The target is the cobalamin biosynthesis protein CobQ from Thermotogota.

Target sequence: MKKNHAFIGPFGSGKTEIALNFAIKEVKKGKKVALADLDFVSPYFRSRDEEELLNEYGIVPVFPRSNLKYADTPIVLPAVFGYLQNPEYTTVLDIGGEEDGVAVVGYMKDHVMNTYFYFVVNTRRPFTQTPEEIVDYVARLSKRGRIKVDFLVNNTNLQEETTPEIIEEGEKILEKVSEILKIPVAFTAVPEFLGEFEGKFPVFILKRYLKIAFW

Starting minibinder sequence: MKISKEVVEKIEEAARNVDFKWPDDAADLYEEIVEDLGLSPKEALLGFKTARERVEAKEKRSKSDRRVIQILMFLVLMAEWAVELERRRQ

Here is the predicted structure of the unmutated complex.
Amino acid sequence: MKKNHAFIGPFGSGKTEIALNFAIKEVKKGKKVALADLDFVSPYFRSRDEEELLNEYGIVPVFPRSNLKYADTPIVLPAVFGYLQNPEYTTVLDIGGEEDGVAVVGYMKDHVMNTYFYFVVNTRRPFTQTPEEIVDYVARLSKRGRIKVDFLVNNTNLQEETTPEIIEEGEKILEKVSEILKIPVAFTAVPEFLGEFEGKFPVFILKRYLKIAFW
Amino acid sequence: MKISKEVVEKIEEAARNVDFKWPDDAADLYEEIVEDLGLSPKEALLGFKTARERVEAKEKRSKSDRRVIQILMFLVLMAEWAVELERRRQ
């Protein structure tokens, strides 16, 4: 099994909260975890509350320290490469910036060989509402980043208004995508407040740790 | 290289009987299957693909069949990585 996990997907898919939840679950399995927040398109400050949360769980935070707008600056954080190749660590990557963010993965392709790529989908968000739209999106990101998407993730939700039926609708769409692409659905994310859920795919209980607009 | 029908049937049975909570359970299942059946990485890859294709070819697929297909796709990914690791050692 590959050691590292990278989360990609459209803006608003909820991949950041998924990646954090994933990292915390890996810590609870007894793994040493690093979490890299790689937004190379719209650099923004990771909140102090998020850094404190990572420290609470003993997750090593790895952040870009410079603007990586891709022009003449081929700078990628040496710490990210170090953790990706360190046999003691499981590294979780949150890759921002959609197509432009995954294009930077092409510069680090030799460093992500031991990494599974997860495409995170909310079927209630624009551009990922039908099987055909999702298939096209996966193809564009795969080509742009020169990566193979290994897993689909069903994060279909309406936030606090999420119902089991909404999640099940997302599972039906992702099942069709999985059949077309021959890519398995790793899990369905289920907000903690819904309690038990049984569906087509493994259940991933999502706890909301971040104060962000989309999860 | 060929893989026997008996091995393919045992692979499908193992995938059908596993209780999956999380994708990581597939790693444990992978190791159990390859150890029990004495499969090399290349034999495992062929066996998992063959089992998946047989279930996919059914005219009517049950909920259990669809779950088995998903589990076999996980196992294919693991076997692909195992084959790659073996290649790098040569």

All the structures and binding effects that follow are predicted by computation, and none is measured.

We begin with Met73Gln, in the binder's fourth helix, where the methionine rests against Lys182 and Pro184 in a target loop. The variant ranks worse, so the starting design remains our baseline, the best design so far. The variant has no reliable placement on the target, which leaves no new contacts to inspect. Glutamine is about as long as methionine, so the likely cost is a polar amide where a greasy side chain lay.

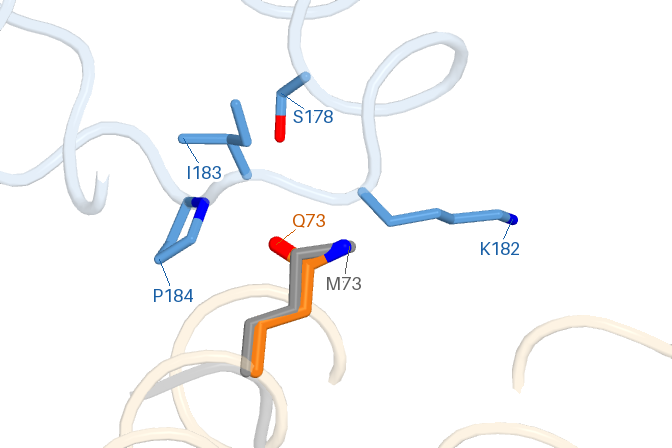
Met73Gln laid onto the earlier design's pose, with the old side chain in gray, the new one in orange and target Ser178, Lys182, Ile183 and Pro184 in blue. The close-ups each come from a single predicted structure, whose polar contacts are dashed; some don't hold up in repeat predictions, and the text doesn't count them.

Further along that helix comes Trp81Tyr. The tryptophan covers the target's Met1, Lys2, Met113 and Asn114. This replacement is predicted to impair binding severely, and the binder's position becomes uncertain. Tyrosine is still aromatic, but its smaller ring probably cannot span both stretches of the target chain.

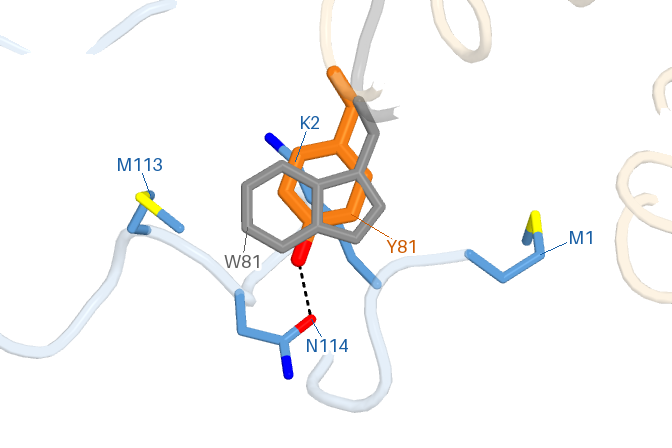
Trp81Tyr beside target Met1, Lys2, Met113 and Asn114.

The next step is a pair, Phe20Trp/Leu77Asn. Phe20, in a binder loop, touches target Pro202, while Leu77, in the fourth helix, lies against target Asp150, Phe151 and Pro184. The pair ranks better and becomes the baseline. Trp20 only grazes Pro202, and Asn77 hydrogen-bonds to Asp150. An amide may suit that charged neighbor better than leucine does, but this step cannot divide the credit between the replacements.

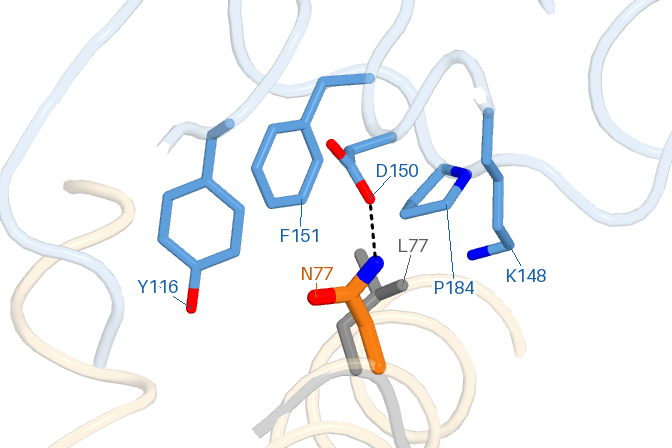
Leu77Asn among target Tyr116, Lys148, Asp150, Phe151 and Pro184.

Now consider Gln70Phe, also in the fourth helix. The glutamine hydrogen-bonds to the target's Ser178 and the backbone of its Val185, and leans on its Phe201. The result ranks far worse, with no dependable model of the complex. A phenyl ring can make neither hydrogen bond, so it probably leaves those polar groups without a partner.

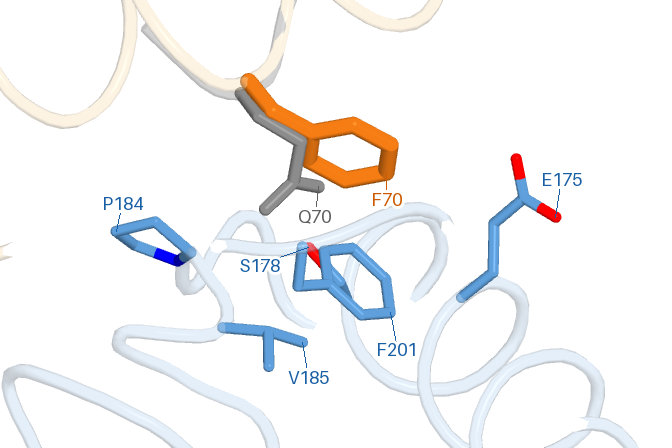
Gln70Phe with target Ser178, Pro184, Val185 and Phe201.

Glu80Phe changes a glutamate on the same helix that forms a salt bridge with target Lys148. Predicted binding falls sharply. The binder finds no clear position, and a reasonable inference is that a ring cannot make up for the lost charge pair.

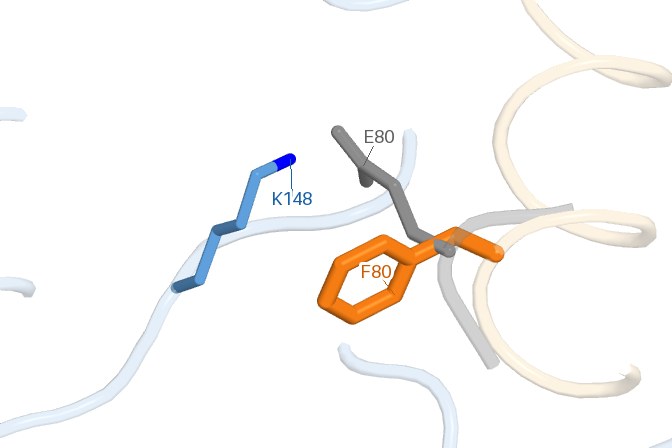
Glu80Phe next to target Lys148.

In Asn77Asp/Arg88Asn, the old asparagine bonds to target Asp150, and the arginine, near the binder's end, contacts target Met113. This variant ranks far worse and cannot be placed with confidence. Asp77 may be repelled by Asp150, although shortening residue 88 could matter too.

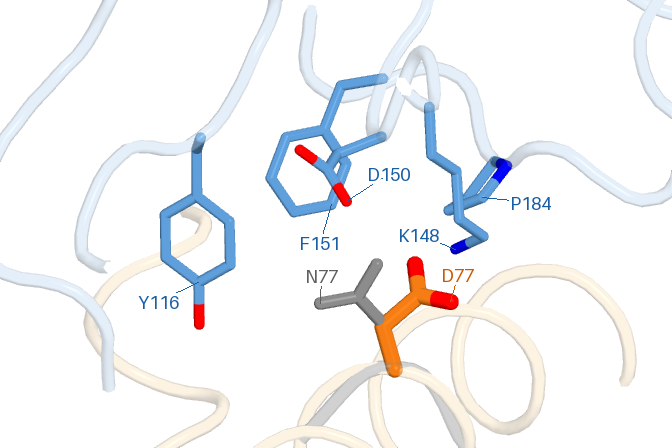
Asn77Asp laid onto the earlier design's pose, near target Lys148, Asp150 and Phe151.

With Gln70Lys we return to the glutamine that links target Ser178 and Val185. The replacement is predicted to impair binding greatly, and no trustworthy arrangement emerges. Lysine can donate hydrogen bonds but cannot accept them, and it brings a charge. Taken with the phenylalanine result, this suggests that the site favors a neutral amide.

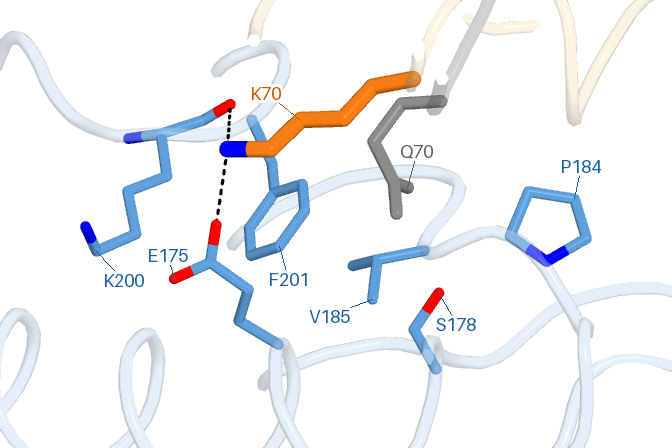
Gln70Lys with target Glu175, Ser178, Val185, Lys200 and Phe201.

Met73Trp revisits the methionine, which in this baseline lies along target Lys182, Ile183 and Pro184. It ranks far worse, leaving the binding geometry unresolved. Being hydrophobic is apparently not enough, and the rigid indole may be too bulky where a flexible chain follows the loop.

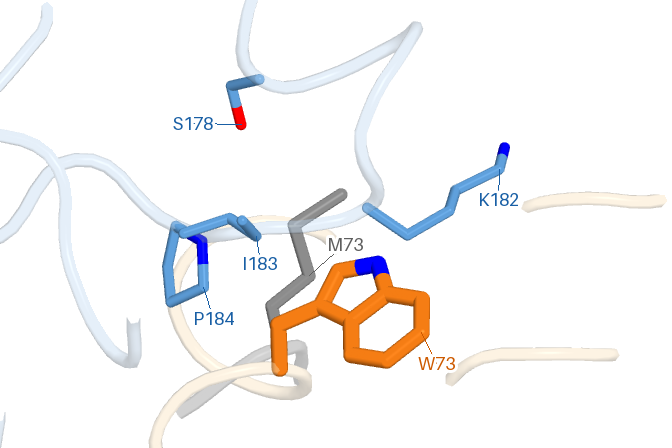
Met73Trp against target Ser178, Lys182, Ile183 and Pro184.

Asp24Asn/Glu56Pro takes us to the binder's second and third helices. Asp24 pairs with target Lys29 while sitting near the like-charged Glu26, and Glu56 pairs with target Lys182. Together the replacements rank far worse, with no convincing complex. Neither new residue can form a salt bridge, and proline may distort its helix, but we cannot separate these effects.

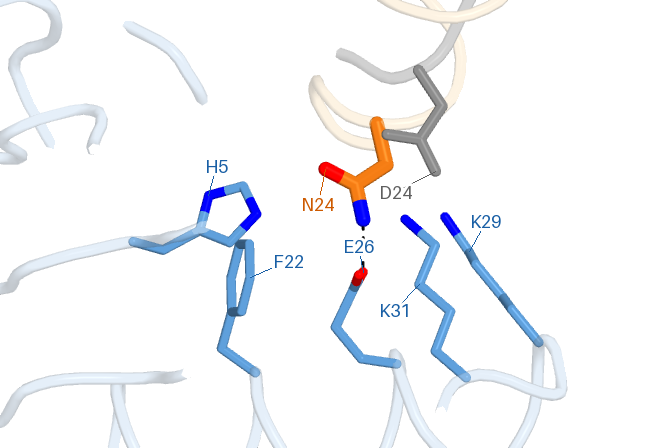
Asp24Asn near target Glu26, Lys29 and Lys31.

Next is Met73Thr/Asn77Arg, changing the methionine along the target's Lys182 to Pro184 loop and the asparagine bonded to target Asp150. The predicted loss of binding is large, and the new contacts cannot be read reliably. Threonine is short and less suited to a helix, while arginine may crowd the site or repel target Lys148. Either could be responsible.

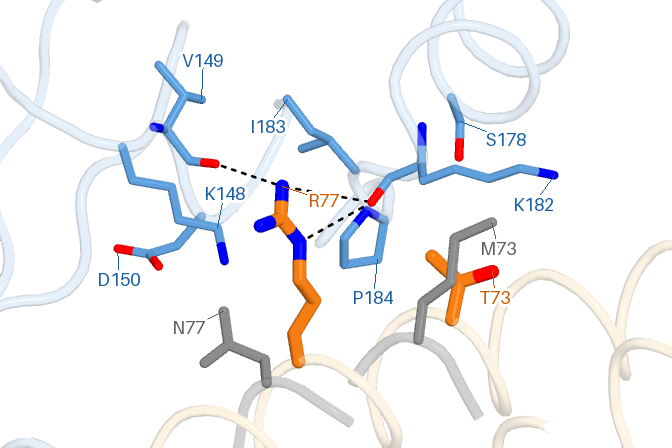
Met73Thr/Asn77Arg with target Lys148, Asp150, Lys182 and Pro184.

Phe74Trp enlarges a ring in the fourth helix that sits against target Phe151, Pro184, Val185 and Ala186. The ranking is essentially unchanged, so the baseline keeps phenylalanine. Tryptophan holds these contacts except Val185, and binder Trp22 loses touch with target Phe187. There seems to be room for a larger ring, but no reward for it.

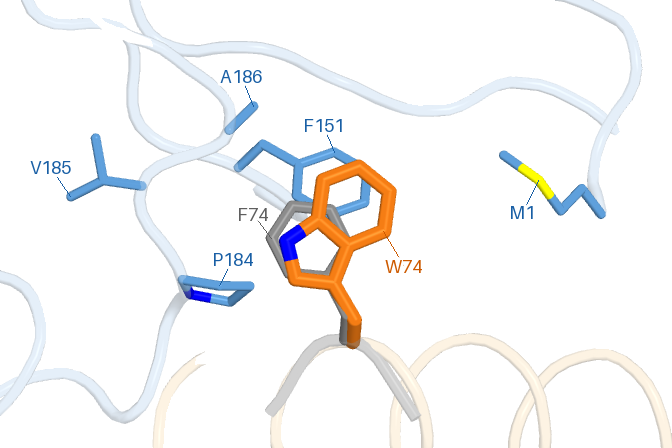
Phe74Trp with target Phe151, Pro184, Val185 and Ala186.

One helical turn along, Met78Asp replaces a methionine that touches target Met1. This is predicted to improve binding, and we carry it forward. Asp78 still touches Met1 and adds a hydrogen bond to Tyr116, on a target strand. Its neighbors adjust too: binder Tyr30 takes over from Ala27 against Met1, binder Phe74 trades target Pro184 and Ala186 for Tyr116, and binder Asn77 gains a hydrogen bond to target Lys148. A carboxylate is a good partner for a tyrosine hydroxyl, though the gain may also come from this wider resettling.

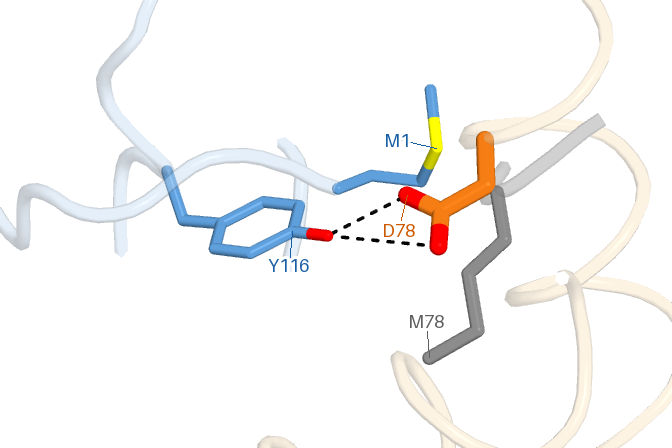
Met78Asp beside target Met1 and Tyr116.

Phe74His changes the ring that now lies against target Tyr116 and Phe151. It ranks worse than the new baseline. Histidine keeps Phe151 but loses Tyr116. Since tryptophan is tolerated in the earlier background, this position probably needs a sizable hydrophobic ring, and histidine is smaller and more polar.

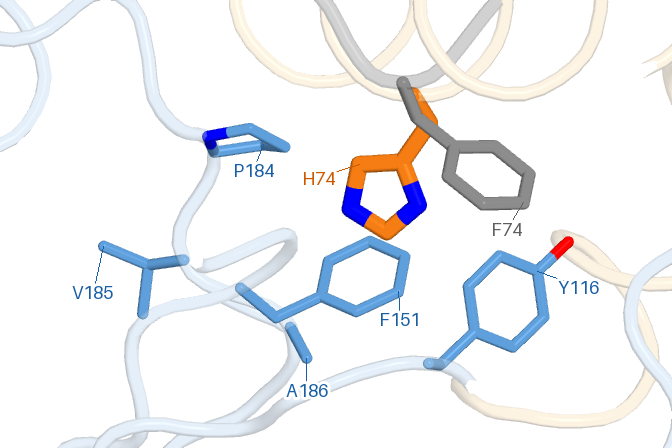
Phe74His with target Tyr116, Phe151 and Pro184.

Over in the binder's second helix, Tyr30Asn replaces the ring resting on target Met1. The variant ranks better and takes over as the baseline. Asn30 itself makes no lasting contact with the target. Binder Ala27 returns to Met1, binder Trp22 meets target Glu26, and binder Asn77 exchanges its hydrogen bond with target Asp150 for one to the backbone of Lys182. Meanwhile, binder Asp24 loses its salt bridge with target Lys29, and Asp78 leaves Met1. Removing the ring may let the binder settle differently, but these mixed changes do not clearly explain the gain.

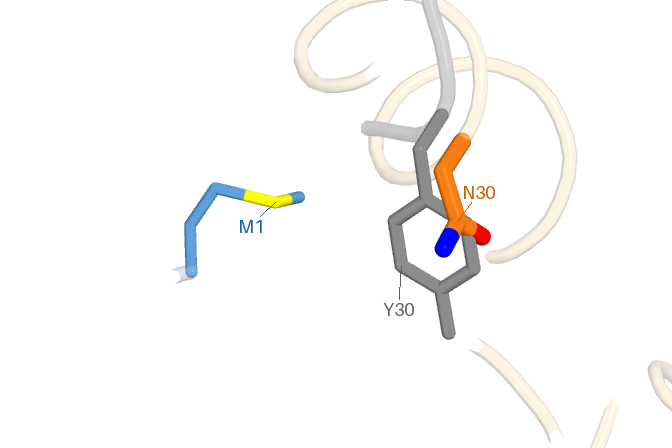
Tyr30Asn and target Met1.

Ala27Thr/Met73Phe alters the alanine against target Met1 and the methionine against target Lys182 and Pro184. Binding is predicted to suffer badly, and the complex is too uncertain to interpret. Both replacements add bulk, so crowding at either site is plausible.

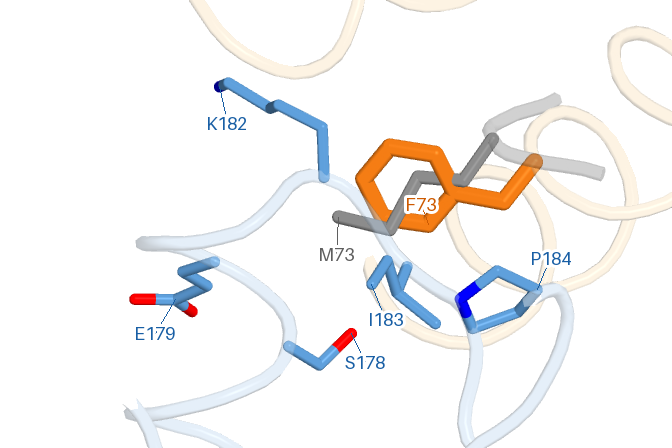
Met73Phe near target Ser178, Glu179, Lys182 and Pro184.

Ala27Ser/Arg66Gln changes that same alanine beside Met1, along with a fourth-helix arginine that pairs with target Glu175 and lies near the like-charged Lys200. This step ranks far worse. Ser27 only brushes target Met1 and Tyr116, and Gln66 scarcely reaches Glu175, although binder Trp20 gains contact with target Phe151. The cost could be the lost salt bridge, a hydroxyl at a nonpolar contact, or both.

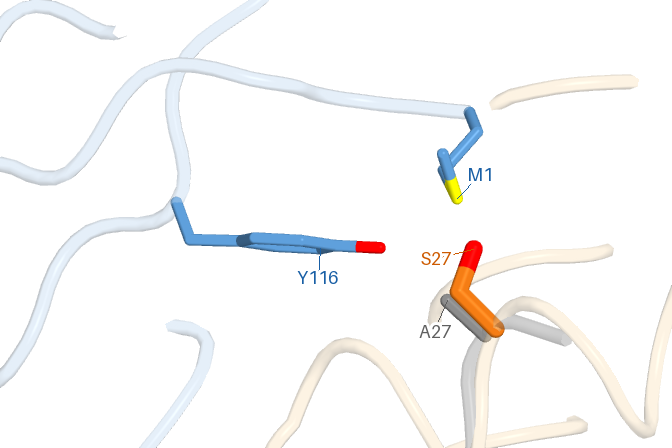
Ala27Ser beside target Met1 and Tyr116.

Trp20Phe restores the starting residue in the binder loop, where tryptophan now rests on target Pro202. It ranks far worse. Phenylalanine still touches Pro202, but nearby binder Trp22 loses both its hydrogen bond and its packing with target Glu26, while binder Asp24 regains target Lys29. This step isolates position 20 and shows that tryptophan matters to the prediction in this background, perhaps by holding the loop so that Trp22 meets the target helix.

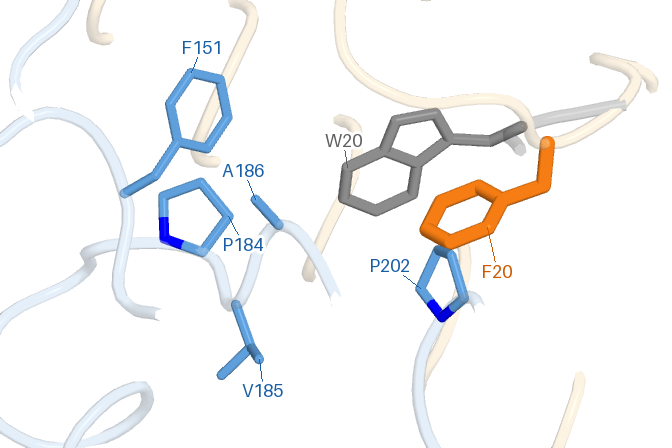
Trp20Phe with target Phe151, Ala186 and Pro202.

The best design overall is therefore Phe20Trp/Tyr30Asn/Leu77Asn/Met78Asp. It ranks far better than the start, and its interface is predicted with confidence.

Its sequence: MKISKEVVEKIEEAARNVDWKWPDDAADLNEEIVEDLGLSPKEALLGFKTARERVEAKEKRSKSDRRVIQILMFLVNDAEWAVELERRRQ

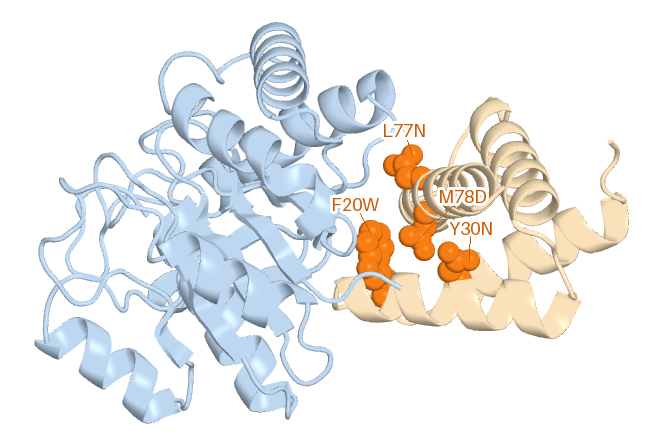
The whole final complex, with the target in pale blue, the binder in pale orange and the side chains that differ from the start as orange spheres.

So what does this target want from a binder? Along the binder's fourth helix, the predictions favor glutamine at 70 for target Ser178 and the Val185 backbone, flexible methionine at 73 against Lys182 and Pro184, a hydrophobic ring at 74 against Tyr116 and Phe151, and tryptophan at 81 over Lys2 and Met113. They prefer aspartate to methionine at 78, although its bond to Tyr116 is not among the final model's main contacts. Asparagine at 77 supplies a hydrogen bond, but is never tested alone.

Elsewhere on the binder, they favor tryptophan at 20 on target Pro202, with Trp22 lying along the target helix around Glu26, and asparagine over tyrosine at 30. The best design also keeps a small alanine at 27 and salt bridges from binder Glu56, Arg66 and Glu80 to target Lys182, Glu175 and Lys148, respectively, though of these positions only 80 is changed on its own.

The predictions argue against giving up those charge pairs, losing the amide at 70, putting polar or bulky side chains at 73, and shrinking the rings at 20, 74 or 81. More tentatively, because the evidence comes from paired replacements, they also disfavor a charge at 77 or a hydroxyl at 27.